The target was RraB, the bacterial ribonuclease E inhibitor.

Target sequence: MQTAAADTDLLETLDGQGDDFSVPRDVDFLMRAPSHEKATVAAGFINDHQYGVATTQKLNGEHTVSVTIHMAIQQHVVLSVSGFMECVASLFGLDYDGWGCTAQKHQP

Starting minibinder sequence: MDEELRRELEEYERVVEEFLKHSKDSLIRRYARRFPEFIAYVRGLIDNGDIDPEFARFLLRLLRAYTEFFEFMIERAKEKERKRRRRR

The two are predicted to dock like this:
């Protein structure tokens, strides 16, 4: 399990693009589900507890849950959220696939 | 807000310590053992003061979510213990 290393790699990439980590943006945390039913149960749990906005989709025969949080991505913060999402995914038998967002550059 | 954030941080610490007494889930235990880095970061912000109010509100939301999740996990672990004790 190397979620923290992958998160750090993504932060390094964004930093190289000039990202300002303190600017809130929509961050999507991605999970893969073995079935629509498991995706729906997990998304419901996340929405009911307001851990983020969870949506389900079927893409290329694969069931996914996307959890969106509007947040800054300072290292200690985003790593804690990423780890939390992995724990939630594990609880419901989903695979946590990491997170992504659009780079937010410094304003001139 | 800083005082509310400090109280929630303390509650999170207490709940995680309680969780570690009951759970055998290796992934969640590993995550829980790494919470000191996040805790230290938040505590540093509180001690420095002058936290952006919106950022403080977000941190408070996170801490409440984490605490609630670990409380759920404690209850889940206790249910498993009760079921084992009732077996013949």
């Amino acid at each position: 399990m190397q979620t923290a290393a992958a998160d750090t790699d993504l932060l390094e990439t964004l930093d190289g693009q000039g990202d300002d980590f303190s600017v809130p943006r929509d961050v999507d945390f991605l999970m893969r589900a073995p079935s629509h039913e498991k995706a729906t149960v997990a998304a419901g749990f996340i929405n009911d507890h307001q851990y983020g906005v969870a949506t389900t989709q079927k893409l290329n025969g694969e069931h996914t849950v996307s959890v969106t949080i509007h947040m800054a991505i300072q290292q200690h913060v985003v790593l804690s959220v990423s780890g939390f999402m992995e724990c939630v995914a594990s609880l419901f038998g989903l695979d946590y696939d990491g997170w992504g967002c659009t780079a937010q550059k410094h304003q001139p | 807000m800083d005082e509310e954030l400090r109280r929630e941080l303390e509650e999170y610490e207490r709940v995680v310590e309680e969780f570690l007494k009951h759970s055998k889930d290796s992934l969640i235990r590993r995550y829980a053992r790494r919470f000191p880095e996040f805790i230290a970061y938040v505590r540093g912000l509180i001690d420095n003061g002058d936290i952006d109010p919106e950022f403080a509100r977000f941190l408070l939301r996170l801490l409440r979510a984490y605490t609630e999740f670990f409380e759920f996990m404690i209850e889940r672990a206790k249910e498993k213990e009760r079921k084992r004790r009732r077996r013949r």

Every structure and effect described here came from computer prediction rather than measurement.

## Round 1: p.Phe72Tyr

Phe72, on the binder's third helix, rested against the target's Leu91, and p.Phe72Tyr added a hydroxyl to its ring. For this binder, the mutation was predicted to be binding-neutral, so the starting design remained the baseline, the best design so far. Tyrosine kept the Leu91 contact, suggesting that the ring did the packing and the hydroxyl added little.

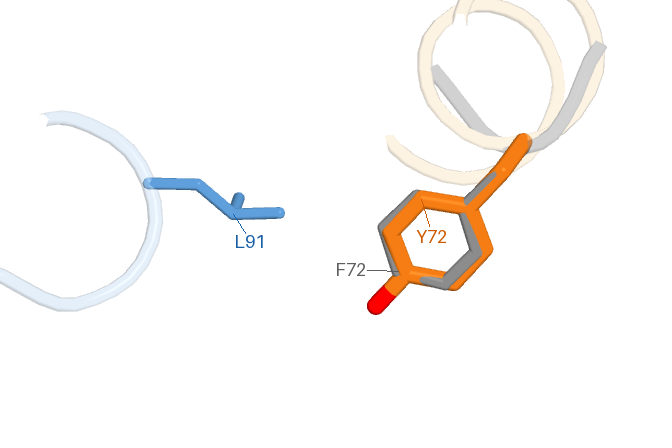
The p.Phe72Tyr mutation beside target Leu91, with the old side chain in gray, the new one in orange and the target in blue. These views use one predicted model apiece and draw its polar contacts as dashes; some don't hold up in repeat predictions, and the text doesn't count them.

## Round 2: p.Phe69Gln

One turn away, the binder's Phe69 sat among target residues Phe45, Phe84, Cys87, Val88 and Leu91. Given p.Phe69Gln, the variant was expected to fall far short of the baseline in binding the target, and it was dropped.

It could not be placed reliably on RraB, so its contacts were unknown. A smaller, polar amide was probably a poor substitute for a ring in such a greasy pocket.

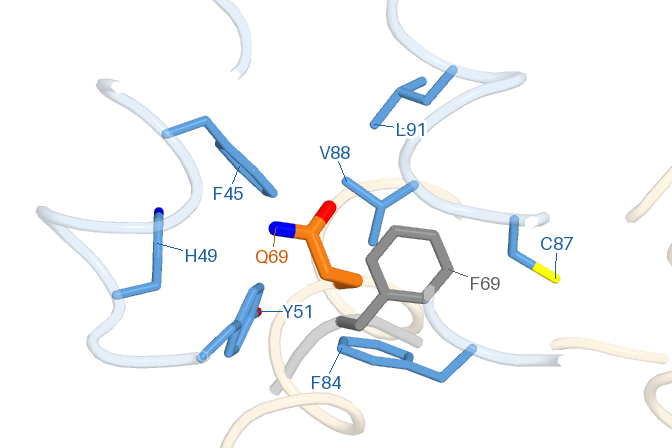
The p.Phe69Gln variant laid onto the baseline's pose, among target Phe45, Phe84, Cys87, Val88 and Leu91.

## Round 3: p.Leu59Tyr

Leu59, also on the binder's third helix, only grazed target Val77. Adding p.Leu59Tyr made essentially no difference to predicted binding, and leucine stayed.

The tyrosine reached target Val77 and Ser80 and hydrogen-bonded to the serine. Among other shifts, binder Tyr66 lost hydrogen bonds to that serine's side chain and to the backbone of target Val81, so gains and losses may have cancelled.

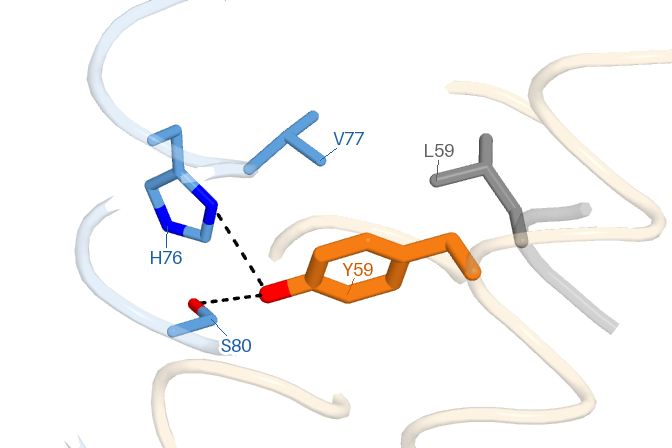
The p.Leu59Tyr mutation near target His76, Val77 and Ser80.

## Round 4: p.Phe69Tyr

The p.Phe69Tyr mutation put a hydroxyl on the binder ring that lay among target Phe45, Phe84, Cys87, Val88 and Leu91. It yielded a binder predicted to grip the target far less firmly than the baseline, and it was discarded.

No trustworthy bound arrangement emerged. The pocket may have lacked either room or a hydrogen-bonding partner for the hydroxyl. Together with the glutamine result, this suggested a site intolerant of polar groups.

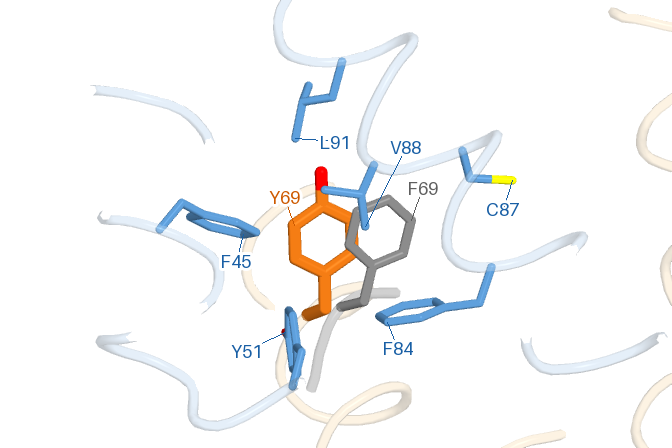
The p.Phe69Tyr variant laid onto the baseline's pose, among target Phe45, Tyr51, Phe84, Cys87, Val88 and Leu91.

## Round 5: p.Phe38Glu

On the binder's second helix, Phe38 lay against target Ser80. For this binder, p.Phe38Glu was predicted to hinder binding severely, so the baseline stood.

Glutamate still touched Ser80 and even hydrogen-bonded to it. That bond probably could not repay the loss of a broad ring and the cost of drawing a charge partly out of water.

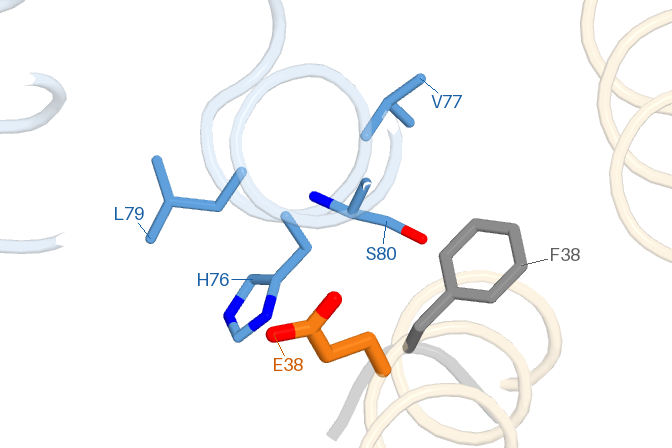
The p.Phe38Glu mutation facing target His76, Val77, Leu79 and Ser80.

## Round 6: p.Tyr31Lys

Tyr31, on the same binder helix, covered target Gly83, Phe84 and Cys87 and hydrogen-bonded to the backbone of target Ser80. Given p.Tyr31Lys, the variant was expected to bind far more weakly than the baseline, and it was set aside.

Lysine formed a salt bridge with target Glu86, but of the old contacts only Cys87 survived. Glycine leaves a shallow hollow on a helix that suits a flat ring, and the charge pair apparently could not replace that fit.

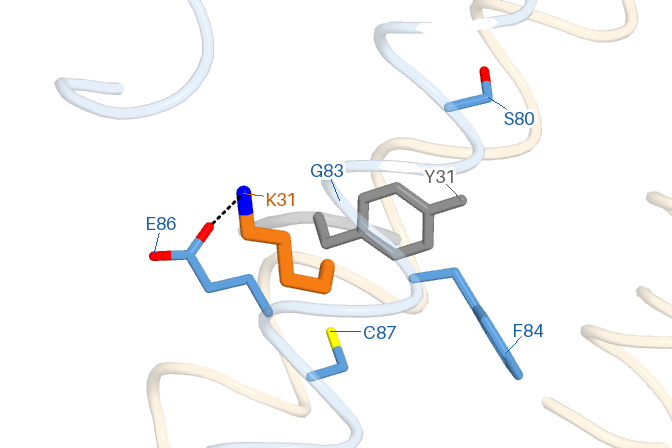
The p.Tyr31Lys mutation alongside target Ser80, Gly83, Phe84, Glu86 and Cys87.

## Round 7: p.Phe72Leu

The p.Phe72Leu mutation swapped the binder ring resting on target Leu91 for a smaller, branched side chain. Adding it left predicted binding about the same, and it was not carried forward.

Leucine leaned on target Phe45 instead. With hydrophobic neighbors to choose from, this position did not seem to require a ring.

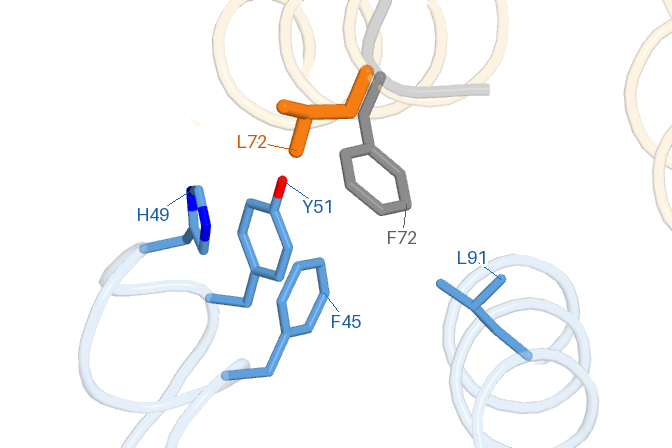
The p.Phe72Leu mutation near target Phe45, His49, Tyr51 and Leu91.

## Round 8: p.Phe38Gln

The p.Phe38Gln mutation replaced the binder ring over target Ser80 with a neutral amide. It yielded a binder modelled to hold the target less firmly than the baseline, so phenylalanine stayed.

Like glutamate, glutamine touched Ser80 and hydrogen-bonded to it. Its milder penalty fitted the idea that losing the ring was one cost and introducing a charge was another.

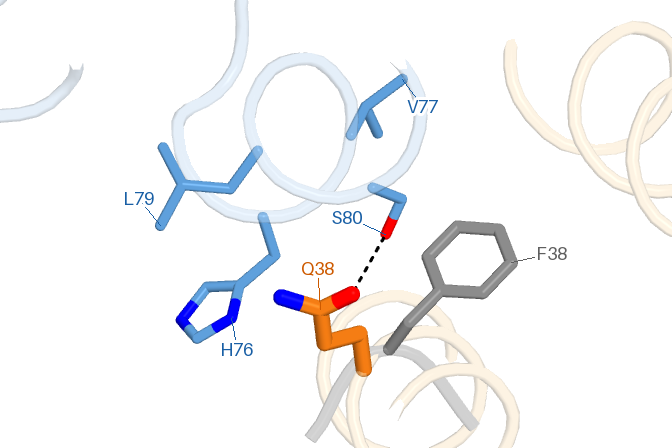
The p.Phe38Gln mutation facing target His76, Val77, Leu79 and Ser80.

## Round 9: p.Tyr41Asn

Further along the binder's second helix, Tyr41 lay across target His76 and Val77. For this binder, p.Tyr41Asn was computed to hinder binding greatly, and it was rejected.

Asparagine kept His76 but lost Val77. It was probably too short and polar to cover the surface that the ring had covered.

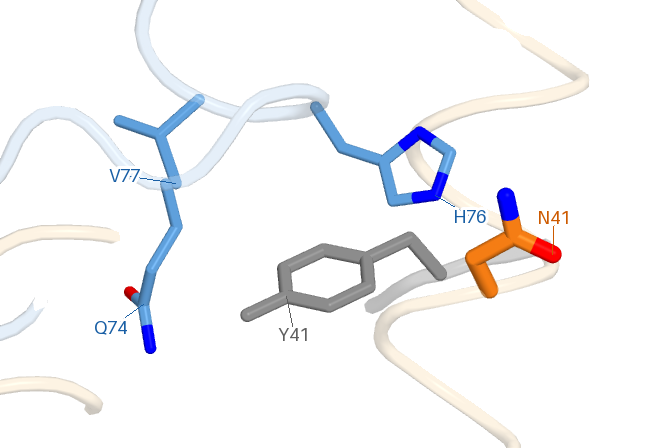
The p.Tyr41Asn mutation beside target Gln74, His76 and Val77.

## Round 10: p.Leu27Ala

Leu27, near the start of the binder's second helix, leaned against target Glu86. Given p.Leu27Ala, the variant was expected to roughly equal the baseline in binding, and the baseline was kept.

Alanine made no lasting contact with the target, while binder Arg30 and Arg34 formed salt bridges with target Glu86 and Asp7, respectively. Either the leucine had contributed little or these pairs made up for it.

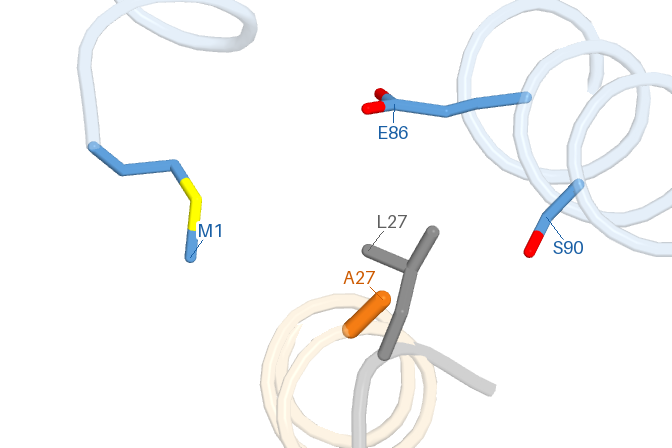
The p.Leu27Ala mutation with target Met1, Glu86 and Ser90.

## Round 11: p.Tyr41Trp

The p.Tyr41Trp mutation enlarged the binder ring that spanned target His76 and Val77. Adding it was predicted to make binding no different, so tyrosine remained.

Tryptophan preserved both contacts. Set beside the asparagine result, this suggested that the site wanted a large, probably aromatic surface but did not depend on tyrosine's hydroxyl.

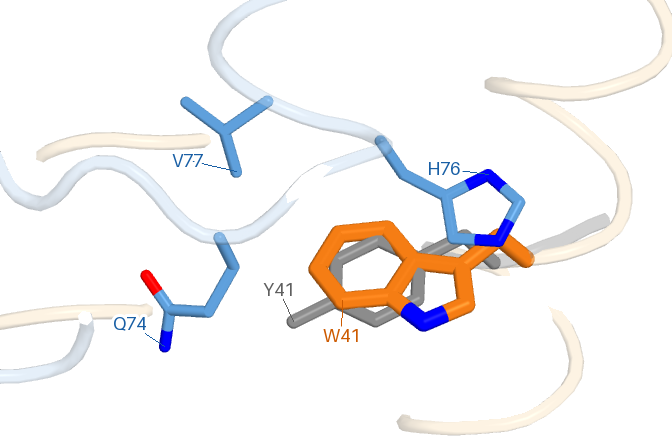
The p.Tyr41Trp mutation beside target Gln74, His76 and Val77.

## Round 12: p.Arg30Tyr

Arg30, on the binder's second helix, just brushed the target's Met1. The p.Arg30Tyr mutation yielded a binder predicted to grip the target more firmly, and this became the new baseline.

Tyrosine settled against Met1. Elsewhere, binder Leu59 gained a contact with target Val77, and binder Tyr66 lost its hydrogen bonds to target Ser80. Aromatic rings pair well with methionine, which may have helped, although chain ends are often mobile and the benefit could also have come from the wider adjustment.

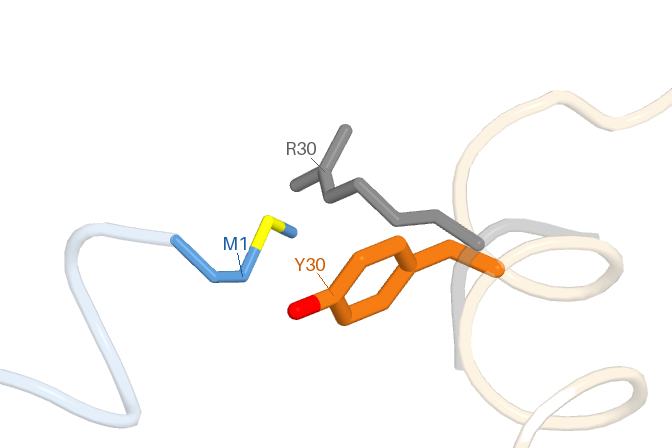
The p.Arg30Tyr mutation next to target Met1.

## Round 13: p.Met73Ile

In the baseline, now carrying Tyr30, the binder's third-helix Met73 touched target Leu91. For this binder, p.Met73Ile was predicted to hinder binding, and it was dropped.

Isoleucine still met Leu91, and binder Phe72 joined it there, but binder Arg76 lost Leu91 and binder Leu59 lost target Val77. Isoleucine branches close to the backbone, so it may have fitted less comfortably than the long, flexible methionine.

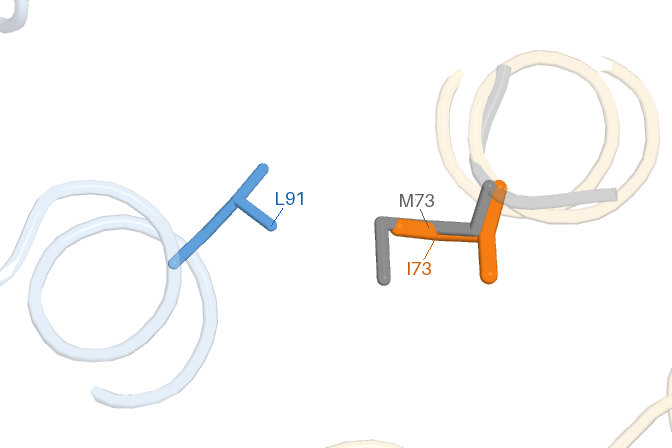
The p.Met73Ile mutation next to target Leu91.

## Round 14: p.Phe38Ile

The p.Phe38Ile mutation exchanged the binder ring on target Ser80 for a branched hydrocarbon. Given this mutation, the variant was expected to fall short of the baseline in binding, and it was not kept.

Isoleucine maintained the Ser80 contact, and binder Phe35 newly reached target Gly83 and Phe84. With charged, polar and aliphatic replacements all faring worse, the size and flatness of Phe38 seemed to matter beyond hydrophobicity alone.

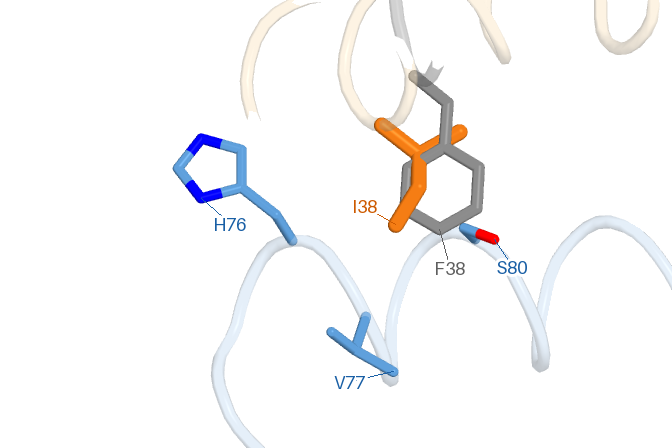
The p.Phe38Ile mutation facing target His76, Val77 and Ser80.

## Round 15: p.His22Arg

His22, on the binder's first helix, had no consistent contact with RraB. Adding p.His22Arg was predicted to make binding tighter, and the variant, carrying both Arg22 and Tyr30, became the baseline.

Arginine did not settle on the target either. Binder Tyr31, however, left target Glu86 to lie against target Ser80, hydrogen-bonding to its side chain and backbone, while binder Tyr30 lost target Met1. The effect may have been indirect, but the contacts did not explain how position 22 produced it.

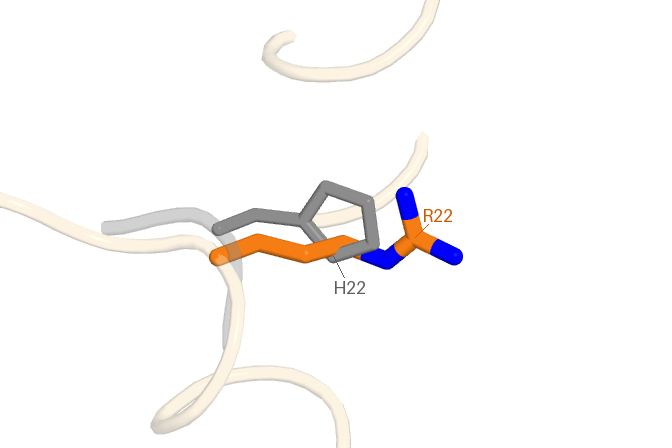
The p.His22Arg mutation, with no target residue close enough to be drawn.

## Round 16: p.Phe72Tyr

In this baseline, binder Phe72 rested on target Phe45, giving p.Phe72Tyr a different setting from round 1. The mutation yielded a binder expected to grip the target less firmly than the baseline, so phenylalanine was retained.

Tyrosine contacted target Leu91 instead of Phe45, and binder Phe69 lost touch with target Tyr51. A once-neutral swap had become costly, perhaps because it now disturbed the packing around Phe69.

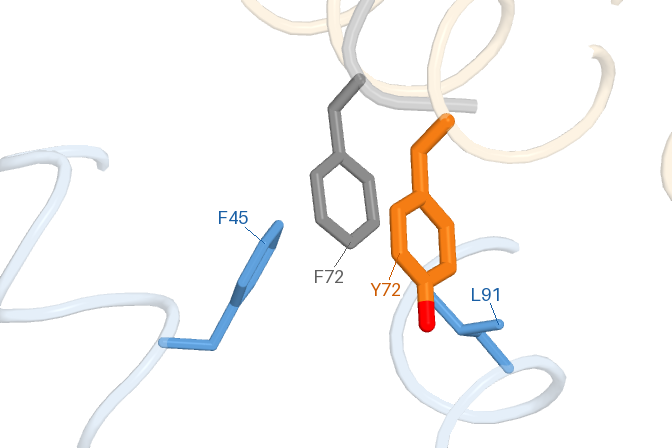
The p.Phe72Tyr mutation with target Phe45 and Leu91.

## Round 17: p.Leu27Ile

Binder Leu27 still leaned on target Glu86, and p.Leu27Ile moved the branch in its side chain. For this binder, the mutation was computed to be binding-neutral, leaving the baseline unchanged.

Isoleucine kept Glu86 and added target Ser90, while binder Tyr30 regained target Met1. Since alanine had also been tolerated, position 27 appeared to have little influence.

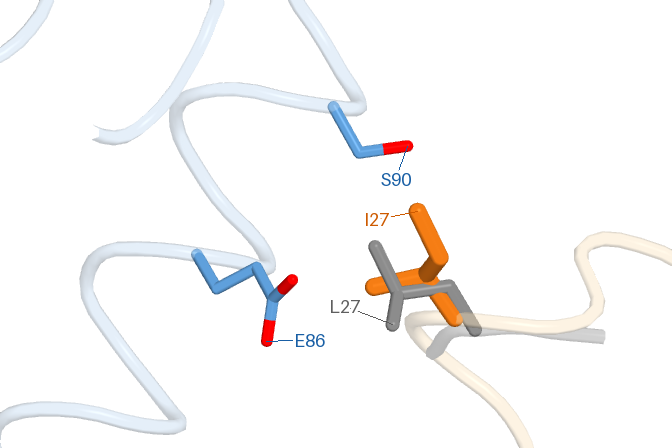
The p.Leu27Ile mutation beside target Glu86 and Ser90.

## What the predictions favored

The best design was the one from round 15, p.His22Arg + p.Arg30Tyr. It was predicted to bind far better than the starting design, with a confidently modelled interface.

Final sequence: MDEELRRELEEYERVVEEFLKRSKDSLIRYYARRFPEFIAYVRGLIDNGDIDPEFARFLLRLLRAYTEFFEFMIERAKEKERKRRRRR

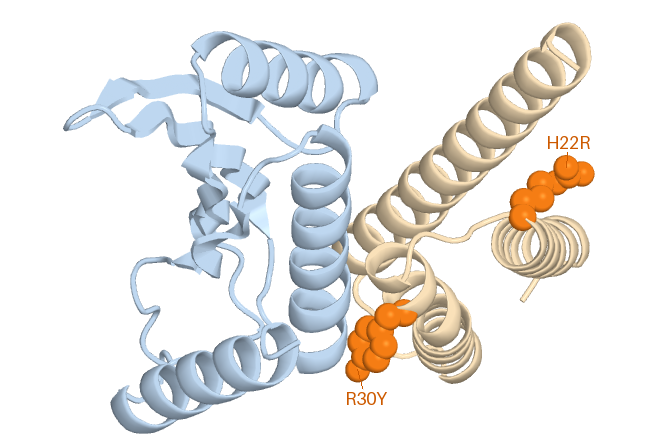
The whole final complex, with the target in pale blue, the binder in pale orange and the mutated Arg22 and Tyr30 side chains as orange spheres.

The predictions favored a binder that laid aromatic and other hydrophobic side chains from its second and third helices along the target helix running from His76 to Leu91. Four binder positions stood out. Position 69 wanted phenylalanine, in a pocket finally lined by target Phe45, Tyr51, Phe84 and Leu91. Position 31 favored tyrosine, with its ring over target Gly83, Phe84 and Cys87 and hydrogen bonds to target Ser80. Position 38 favored phenylalanine against that same serine, and position 41 took either tyrosine or tryptophan near target His76.

Around these anchors, binder position 73 preferred methionine to isoleucine, position 72 was safest as a nonpolar residue, and position 27 was forgiving. Binder Phe55, Phe58, Leu62 and Tyr66 extended the packing but were never mutated, so their importance went untested. Arginine at 22 and tyrosine at 30 each improved predicted binding, although neither held a steady target contact in the final model.

The changes to avoid were those that traded an anchoring ring for a smaller, polar or charged side chain, even when a hydrogen bond or salt bridge came in return. At binder position 69, the predictions disfavored even one extra hydroxyl.